The surface of the regulatory protein RecX from Actinomycetota is crowded with arginines and lysines, interspersed with tyrosines and a few glutamates. A binder has to accommodate that positive charge while making up for the water it strips from polar groups.

Target sequence: MGEEMISGEIKKAVNSALNYLGYRSRSINETKNYLKKKGYDEKIIKEAICYLEDKEYLDDLCFTKMWIRIRKENHLLGKCRIKSELLLKGINVGLIDEELDVLYSQEEENEKALEAARKQLKKYGEIEDEKKLQRLYRFLVNKGFRSEISRKTCKIFFDF

Starting binder, a 63-residue minibinder: MTEDDIEYLKEVVKDVFQHFLLAIKDIGVDPGDPDDLEDALDTFLEELDEQLTQAIEVIEANQ

Here is the predicted structure of the unmutated complex.
Amino acid sequence: MGEEMISGEIKKAVNSALNYLGYRSRSINETKNYLKKKGYDEKIIKEAICYLEDKEYLDDLCFTKMWIRIRKENHLLGKCRIKSELLLKGINVGLIDEELDVLYSQEEENEKALEAARKQLKKYGEIEDEKKLQRLYRFLVNKGFRSEISRKTCKIFFDF
Amino acid sequence: MTEDDIEYLKEVVKDVFQHFLLAIKDIGVDPGDPDDLEDALDTFLEELDEQLTQAIEVIEANQ
């Protein structure tokens, strides 16, 4: 394949990735997988990713920090869920653990669990307190709060 | 609505469902208990509604 044809394909891949990024910020791995799905050759993908990194459209550290903040503040998710999300996006586990330790304190995670619980409890109708407790616990576990935090949070609203 | 918009909505559905499946073991759903199954489905649908609402806002902002 000639250099002119390769340069044209790289430009197409970059433009495709920029459209993909228009919906939200993305990890490098997400963007690679997207370009693979679109049918670009591995050499073209490598060059497109290099360009996007050089222009700072892709930065896994910045993505990880932003993802943690958004999922914590706007979605009231626990650390377990946020870590699972970032792992599936191909972020290195060491980076995830490091940034979670910095950006999401234990005290703050307790506060988010409590806030999430208060909002969820308002949605429960006429049901027994035992059933509300069971549903609330499951809800908090699904939000990614570990069992210790989920139980502690439930104890604030229910006697057991 | 473009094909890229539809692809984004499908991505959101997939992501919500994937995380629900990963959490299902820890949630403790008994599929033979209709009450557990209904509660689990309600949890999934509530989150899906929130995520799809946000995704639609992004799509509308891009128009």

All structures and binding outcomes described here came from computation, and none was measured. Each design was made from, and compared with, the best design so far.

Changing Glu47 to Asp, in the binder's second helix, left predicted affinity about level, and the change was not kept. Glutamate had paired with target Arg81. In a shifted pose, the shorter aspartate paired with target Arg71 and hydrogen-bonded to His75, apparently an even trade.

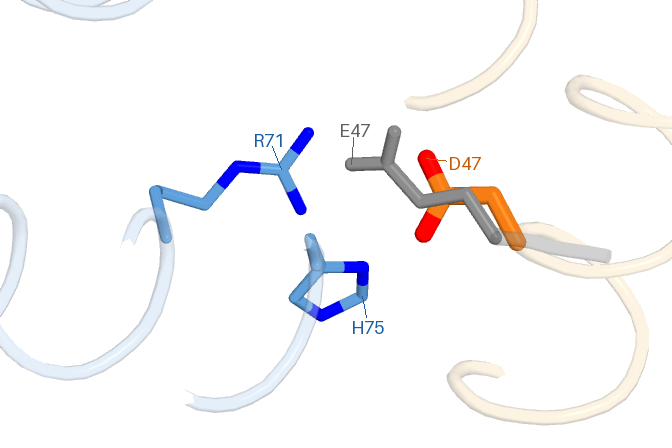
Glu47 to Asp near target Arg71 and His75, with the old binder overlaid on the new pose, the old side chain gray, the new one orange and target residues blue. In every panel, a dashed line is a polar contact in that particular model; the discussion ignores those that don't recur across predictions.

Asp35 to Phe, also in the second helix, made little difference in silico and was set aside. A salt bridge to target Lys131 gave way to packing against Lys131, Gln134 and Arg135, whose aliphatic stems may have offered comparable compensation.

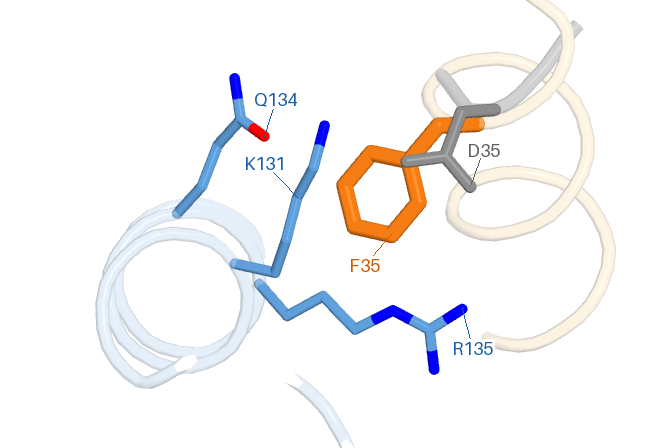
Asp35 to Phe beside target Lys131, Gln134 and Arg135.

Glu7 to Gln, in the first helix, was computed to be roughly neutral and was not retained. The amide lost the salt bridge to target Lys37 and found no steady partner as the pose shifted, so that pair seemed dispensable.

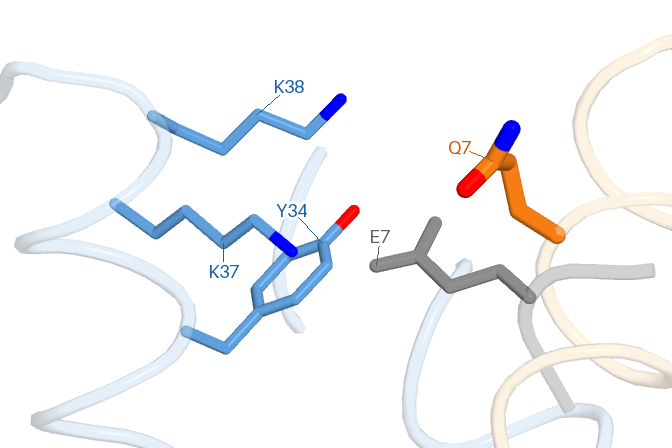
Glu7 to Gln near target Tyr34, Lys37 and Lys38.

His19 to Ser, in the first helix, was favored by the calculation and became the best design so far. Histidine had rested against target Arg81, Ser84 and Glu85, whereas serine hydrogen-bonded to Arg81 and Glu85. Those bonds may have suited this charged patch better than packing alone. Binder Asp15 also gained salt bridges to target Arg24 and Lys89.

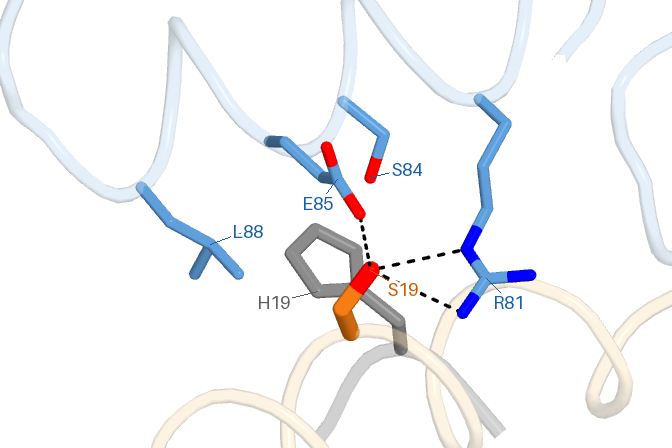
His19 to Ser among target Arg81, Ser84, Glu85 and Leu88.

Ile27 to Phe, Asp35 to Phe and Glu50 to Tyr together outperformed the serine design in silico, and all were carried forward. In the loop between the helices, isoleucine had lain against target Arg138, Val141 and Asn142; phenylalanine covered Cys80, Arg81, Ser84, Asn142 and Gly144. In the second helix, Phe35 traded salt bridges for packing on target Ile127 and Arg135. Tyr50 replaced a hydrogen bond to target His75 with one to Asn74 and lay against both. Broader packing plausibly helped, though no single change could be credited.

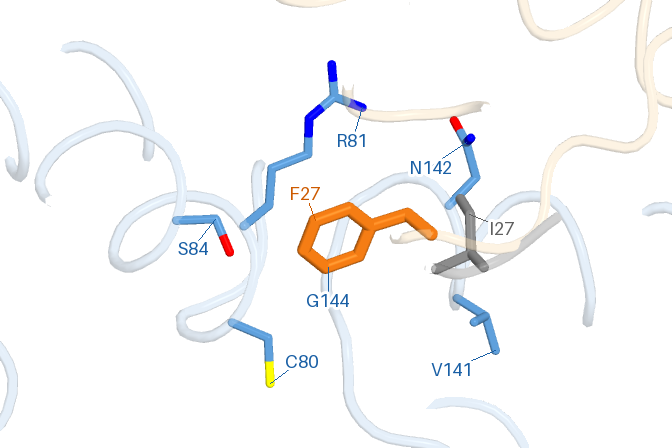
Ile27 to Phe near target Cys80, Arg81, Ser84 and Asn142, with the old binder overlaid on the new pose.

With Glu38 to Lys in the second helix, predicted affinity was lower, and glutamate stayed. Its salt bridge to target Arg135 had become a close approach of like charges, the probable cause.

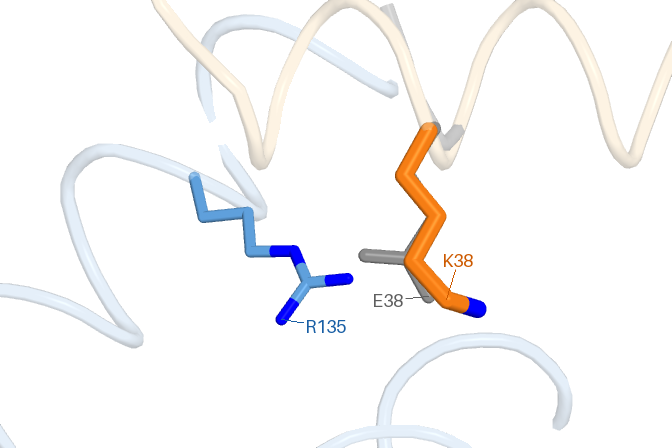
Glu38 to Lys beside target Arg135.

Asp5 to Trp, Glu11 to Trp and Ala23 to Leu in the first helix, with Phe27 to Tyr in the loop, were strongly disfavored by the calculation and discarded. The complex could not be modelled reliably, so new contacts were unknown. The changes removed the aspartate that bonded to target Tyr23 and the glutamate that paired with Arg24 and Arg26, and they added bulk near Arg81 and Asn142. Any of these could have contributed.

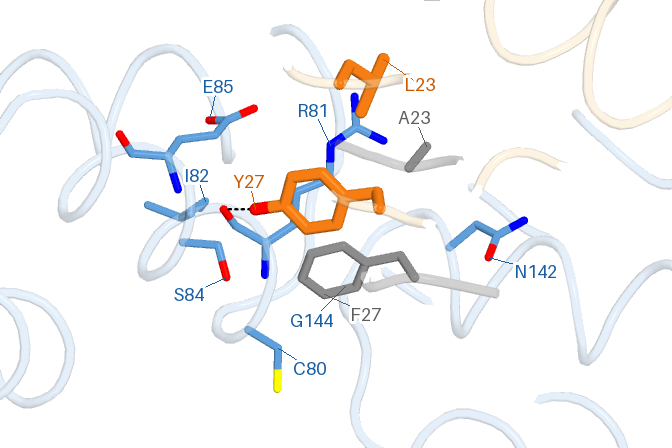
Phe27 to Tyr and Ala23 to Leu near target Cys80, Arg81, Ser84 and Asn142.

Ser19 to Trp was predicted to bind about equally well, and serine remained. Tryptophan lost the side-chain hydrogen bond to target Arg81, kept the backbone one, and leaned on target Trp67 and Arg71. Small size was apparently not required here.

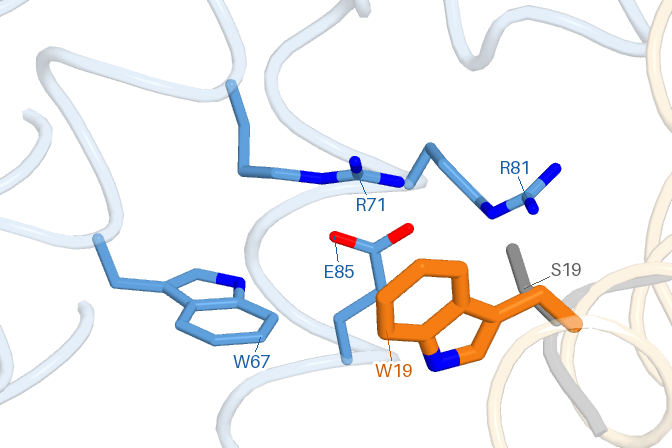
Ser19 to Trp among target Trp67, Arg71, Arg81 and Glu85.

Phe20 to Trp, in the first helix, underperformed in silico and was dropped. Either ring only grazed target Arg81, so direct contacts did not explain the result. The backbone bonds from binder Ser19 to target Arg81 and binder Gly28 to target Arg138 disappeared, suggesting that the larger ring disturbed its neighbors.

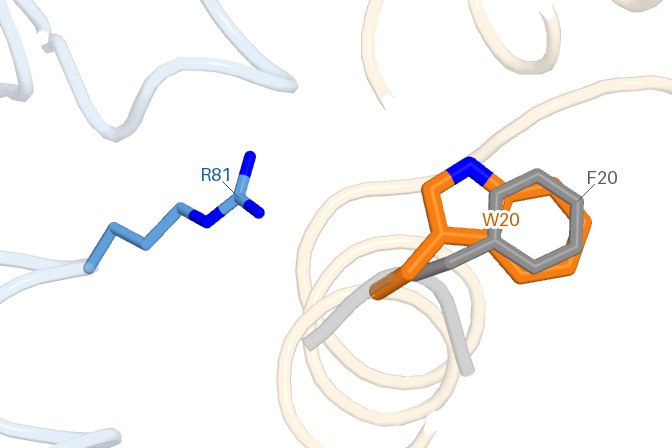
Phe20 to Trp near target Arg81.

A design combining Asp5 to Ser, Asp30 to Glu and Phe35 to Ile was predicted to bind much worse and was rejected. Ser5 lost the hydrogen bonds to target Tyr23, and binder Asp4 stopped packing on that ring. Ile35 kept target Arg135 but not Ile127, while loop position 30 only brushed target Arg138 with either acid. Loosening around Tyr23 was a plausible cause, but it was not isolated.

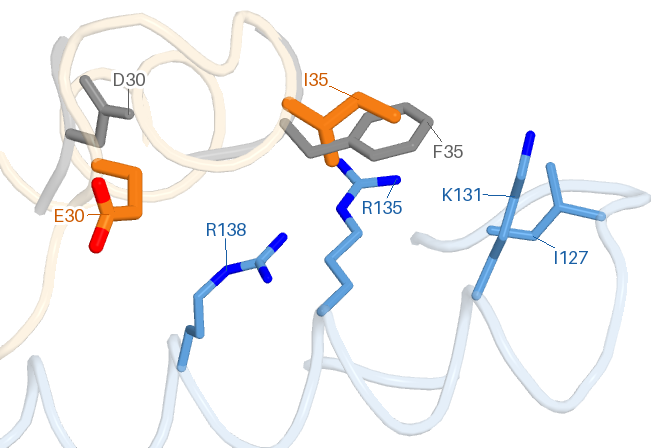
Phe35 to Ile and Asp30 to Glu near target Ile127, Lys131, Arg135 and Arg138.

Tyr8 to Arg, Glu11 to Tyr and Leu22 to Phe in the first helix, plus Glu46 to Gly in the second, were computed to be highly unfavorable and were abandoned. No trustworthy pose emerged. Tyr8 had packed on target Tyr23 and Leu22 on target Ser84 and Leu88, while the glutamates had paired with target Arg24, Arg26 and Lys123. Making the binder less negative against this basic surface may have hurt, as may a helix-weakening glycine.

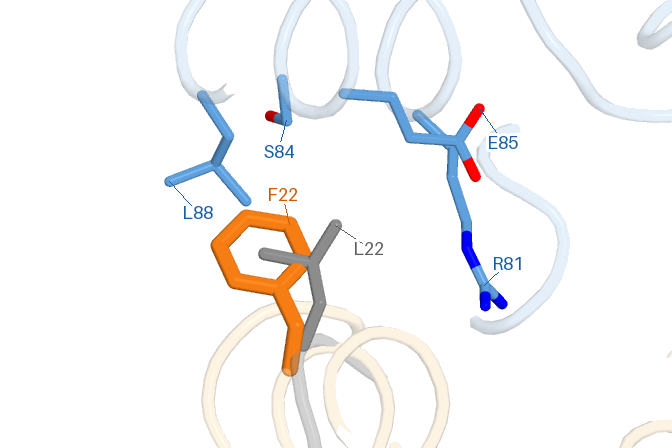
Leu22 to Phe near target Arg81, Ser84, Glu85 and Leu88, with the variant overlaid on the earlier pose.

Asp4 to Glu, at the start of the first helix, scarcely moved predicted affinity and was not adopted. Aspartate had hydrogen-bonded to target Asn19 and packed on Tyr23. The longer acid only skimmed them, implying that these contacts counted for little.

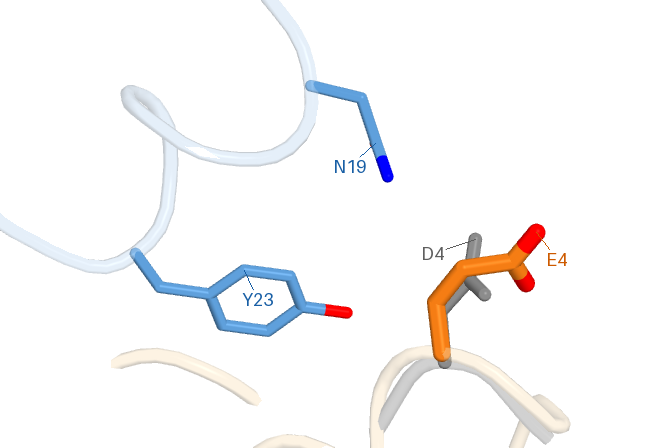
Asp4 to Glu beside target Asn19 and Tyr23.

Predicted affinity was far lower with Phe27 to Met and Val29 to Ser in the loop and Asp36 to Asn in the second helix, so none was kept. Met27 retained only a glancing touch on target Asn142, and Ser29 lost valine's packing there. Asn36 still lay against target Arg138 but could not form the salt bridge. Lost packing and lost charge could both have mattered.

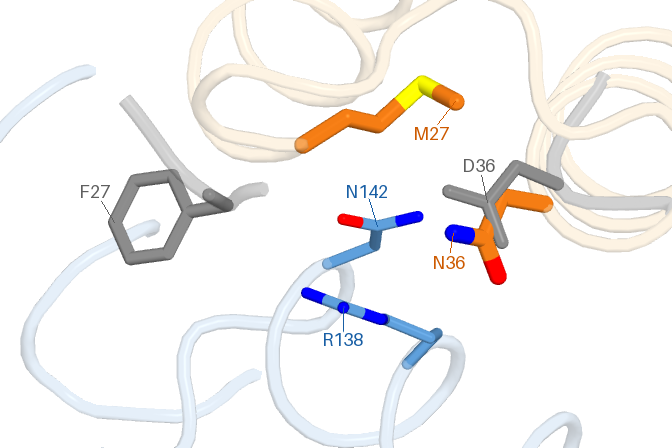
Phe27 to Met and Asp36 to Asn near target Arg138 and Asn142, with the old binder overlaid on the new pose.

Lys14 to Glu and Ala23 to Ser in the first helix, with Leu41 to Val and Glu47 to Asp in the second, were predicted to bind better and became the best design so far. Where alanine had hardly reached target Arg81 and Asn142, Ser23 hydrogen-bonded to both. Asp47 kept the salt bridge that glutamate now made to target Arg71 and turned packing on His75 into a hydrogen bond. Positions 14 and 41 had no steady target contact before or after, although Glu14 made the binder more negative. Ser23 offered an attractive explanation, but it was never tested alone.

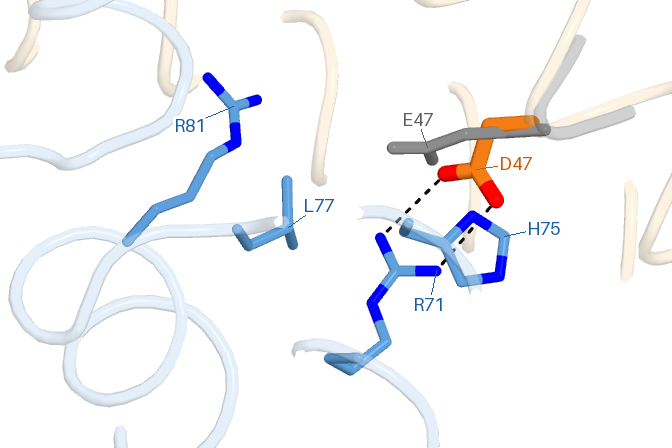
Glu47 to Asp among target Arg71, His75, Leu77 and Arg81.

The calculation was largely indifferent to Asp4 to Ser, and aspartate stayed. Serine preserved the hydrogen bond to target Asn19 and the packing on Tyr23, adding a backbone bond to the latter. Charge seemed unnecessary here.

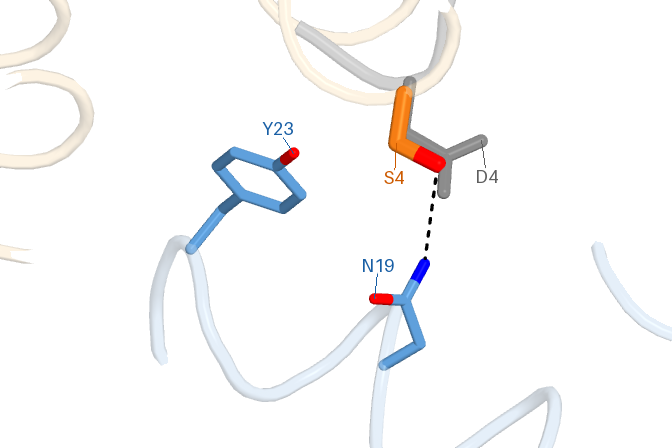
Asp4 to Ser beside target Asn19 and Tyr23.

Phe35 to Val performed about the same in silico and was not taken up. The smaller side chain still packed on target Arg135 but no longer on Ile127, suggesting that this position did not need a ring.

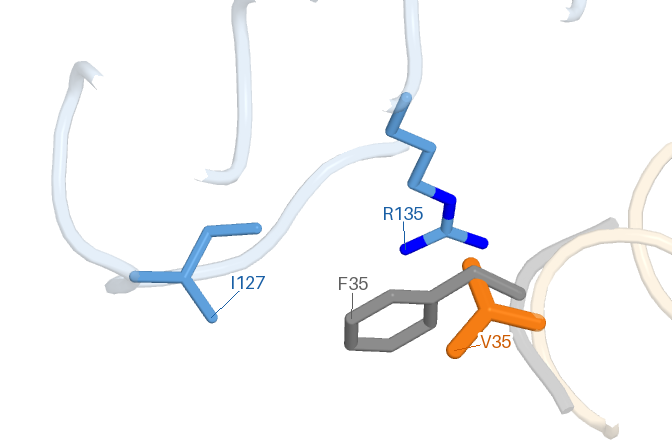
Phe35 to Val near target Ile127 and Arg135.

Tyr8 to Gln, Ser23 to Thr and Asp47 to Asn were jointly disfavored by the calculation and left out. Gln8 stayed on target Tyr23 and added a hydrogen bond to Arg26. Thr23 kept the bond to target Arg81 but merely packed on Asn142, and Asn47 reduced the salt bridge with target Arg71 to a hydrogen bond. Binder Glu11 also lost its pairing with target Arg24. Weaker polar pairing may have been responsible, though the changes were not separated.

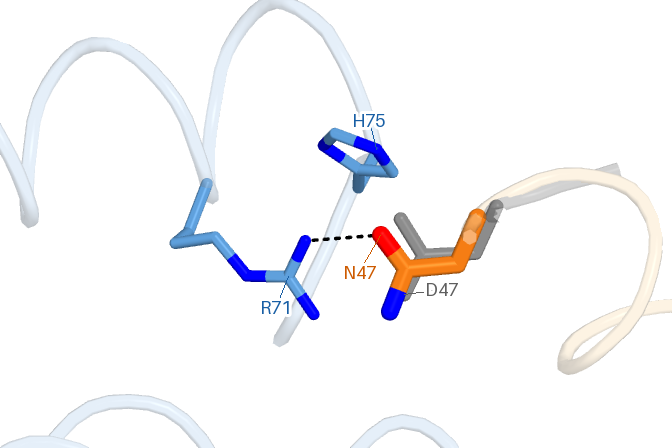
Asp47 to Asn beside target Arg71 and His75.

The best design overall carried Lys14 to Glu, His19 to Ser, Ala23 to Ser, Ile27 to Phe, Asp35 to Phe, Leu41 to Val, Glu47 to Asp and Glu50 to Tyr. It was predicted to bind far better than the starting binder, with a confidently modelled interface.

Its sequence: MTEDDIEYLKEVVEDVFQSFLLSIKDFGVDPGDPFDLEDAVDTFLEDLDYQLTQAIEVIEANQ

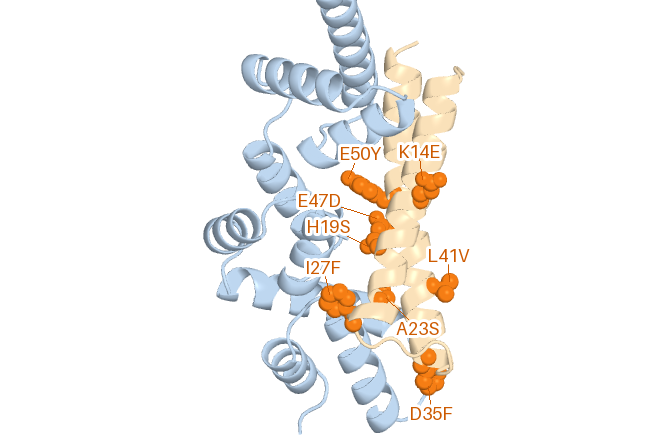
The whole final complex, with the target pale blue, the binder pale orange and side chains that differ from the start as orange spheres.

Overall, the predictions favored an acidic binder with well-placed hydroxyls and rings. The clearest single-change evidence supported serine over histidine at binder position 19, facing target Arg81 and Glu85, and glutamate over lysine at 38, facing target Arg135. Grouped changes pointed, less certainly, to acids at binder positions 11, 36, 46 and 47, opposite target Arg24 and Arg26, Arg138, Lys123 and Arg71 respectively. They also supported binder Asp5 and Tyr8 on target Tyr23, binder Ser23 and Phe27 between target Arg81 and Asn142, and binder Tyr50 on target Asn74 and His75. Binder positions 4, 7 and 35 tolerated the single changes tried, and 19 also accepted tryptophan. The calculations argued against placing positive charge beside target Arg135, enlarging binder Phe20, or giving up several salt bridges and packing contacts at once.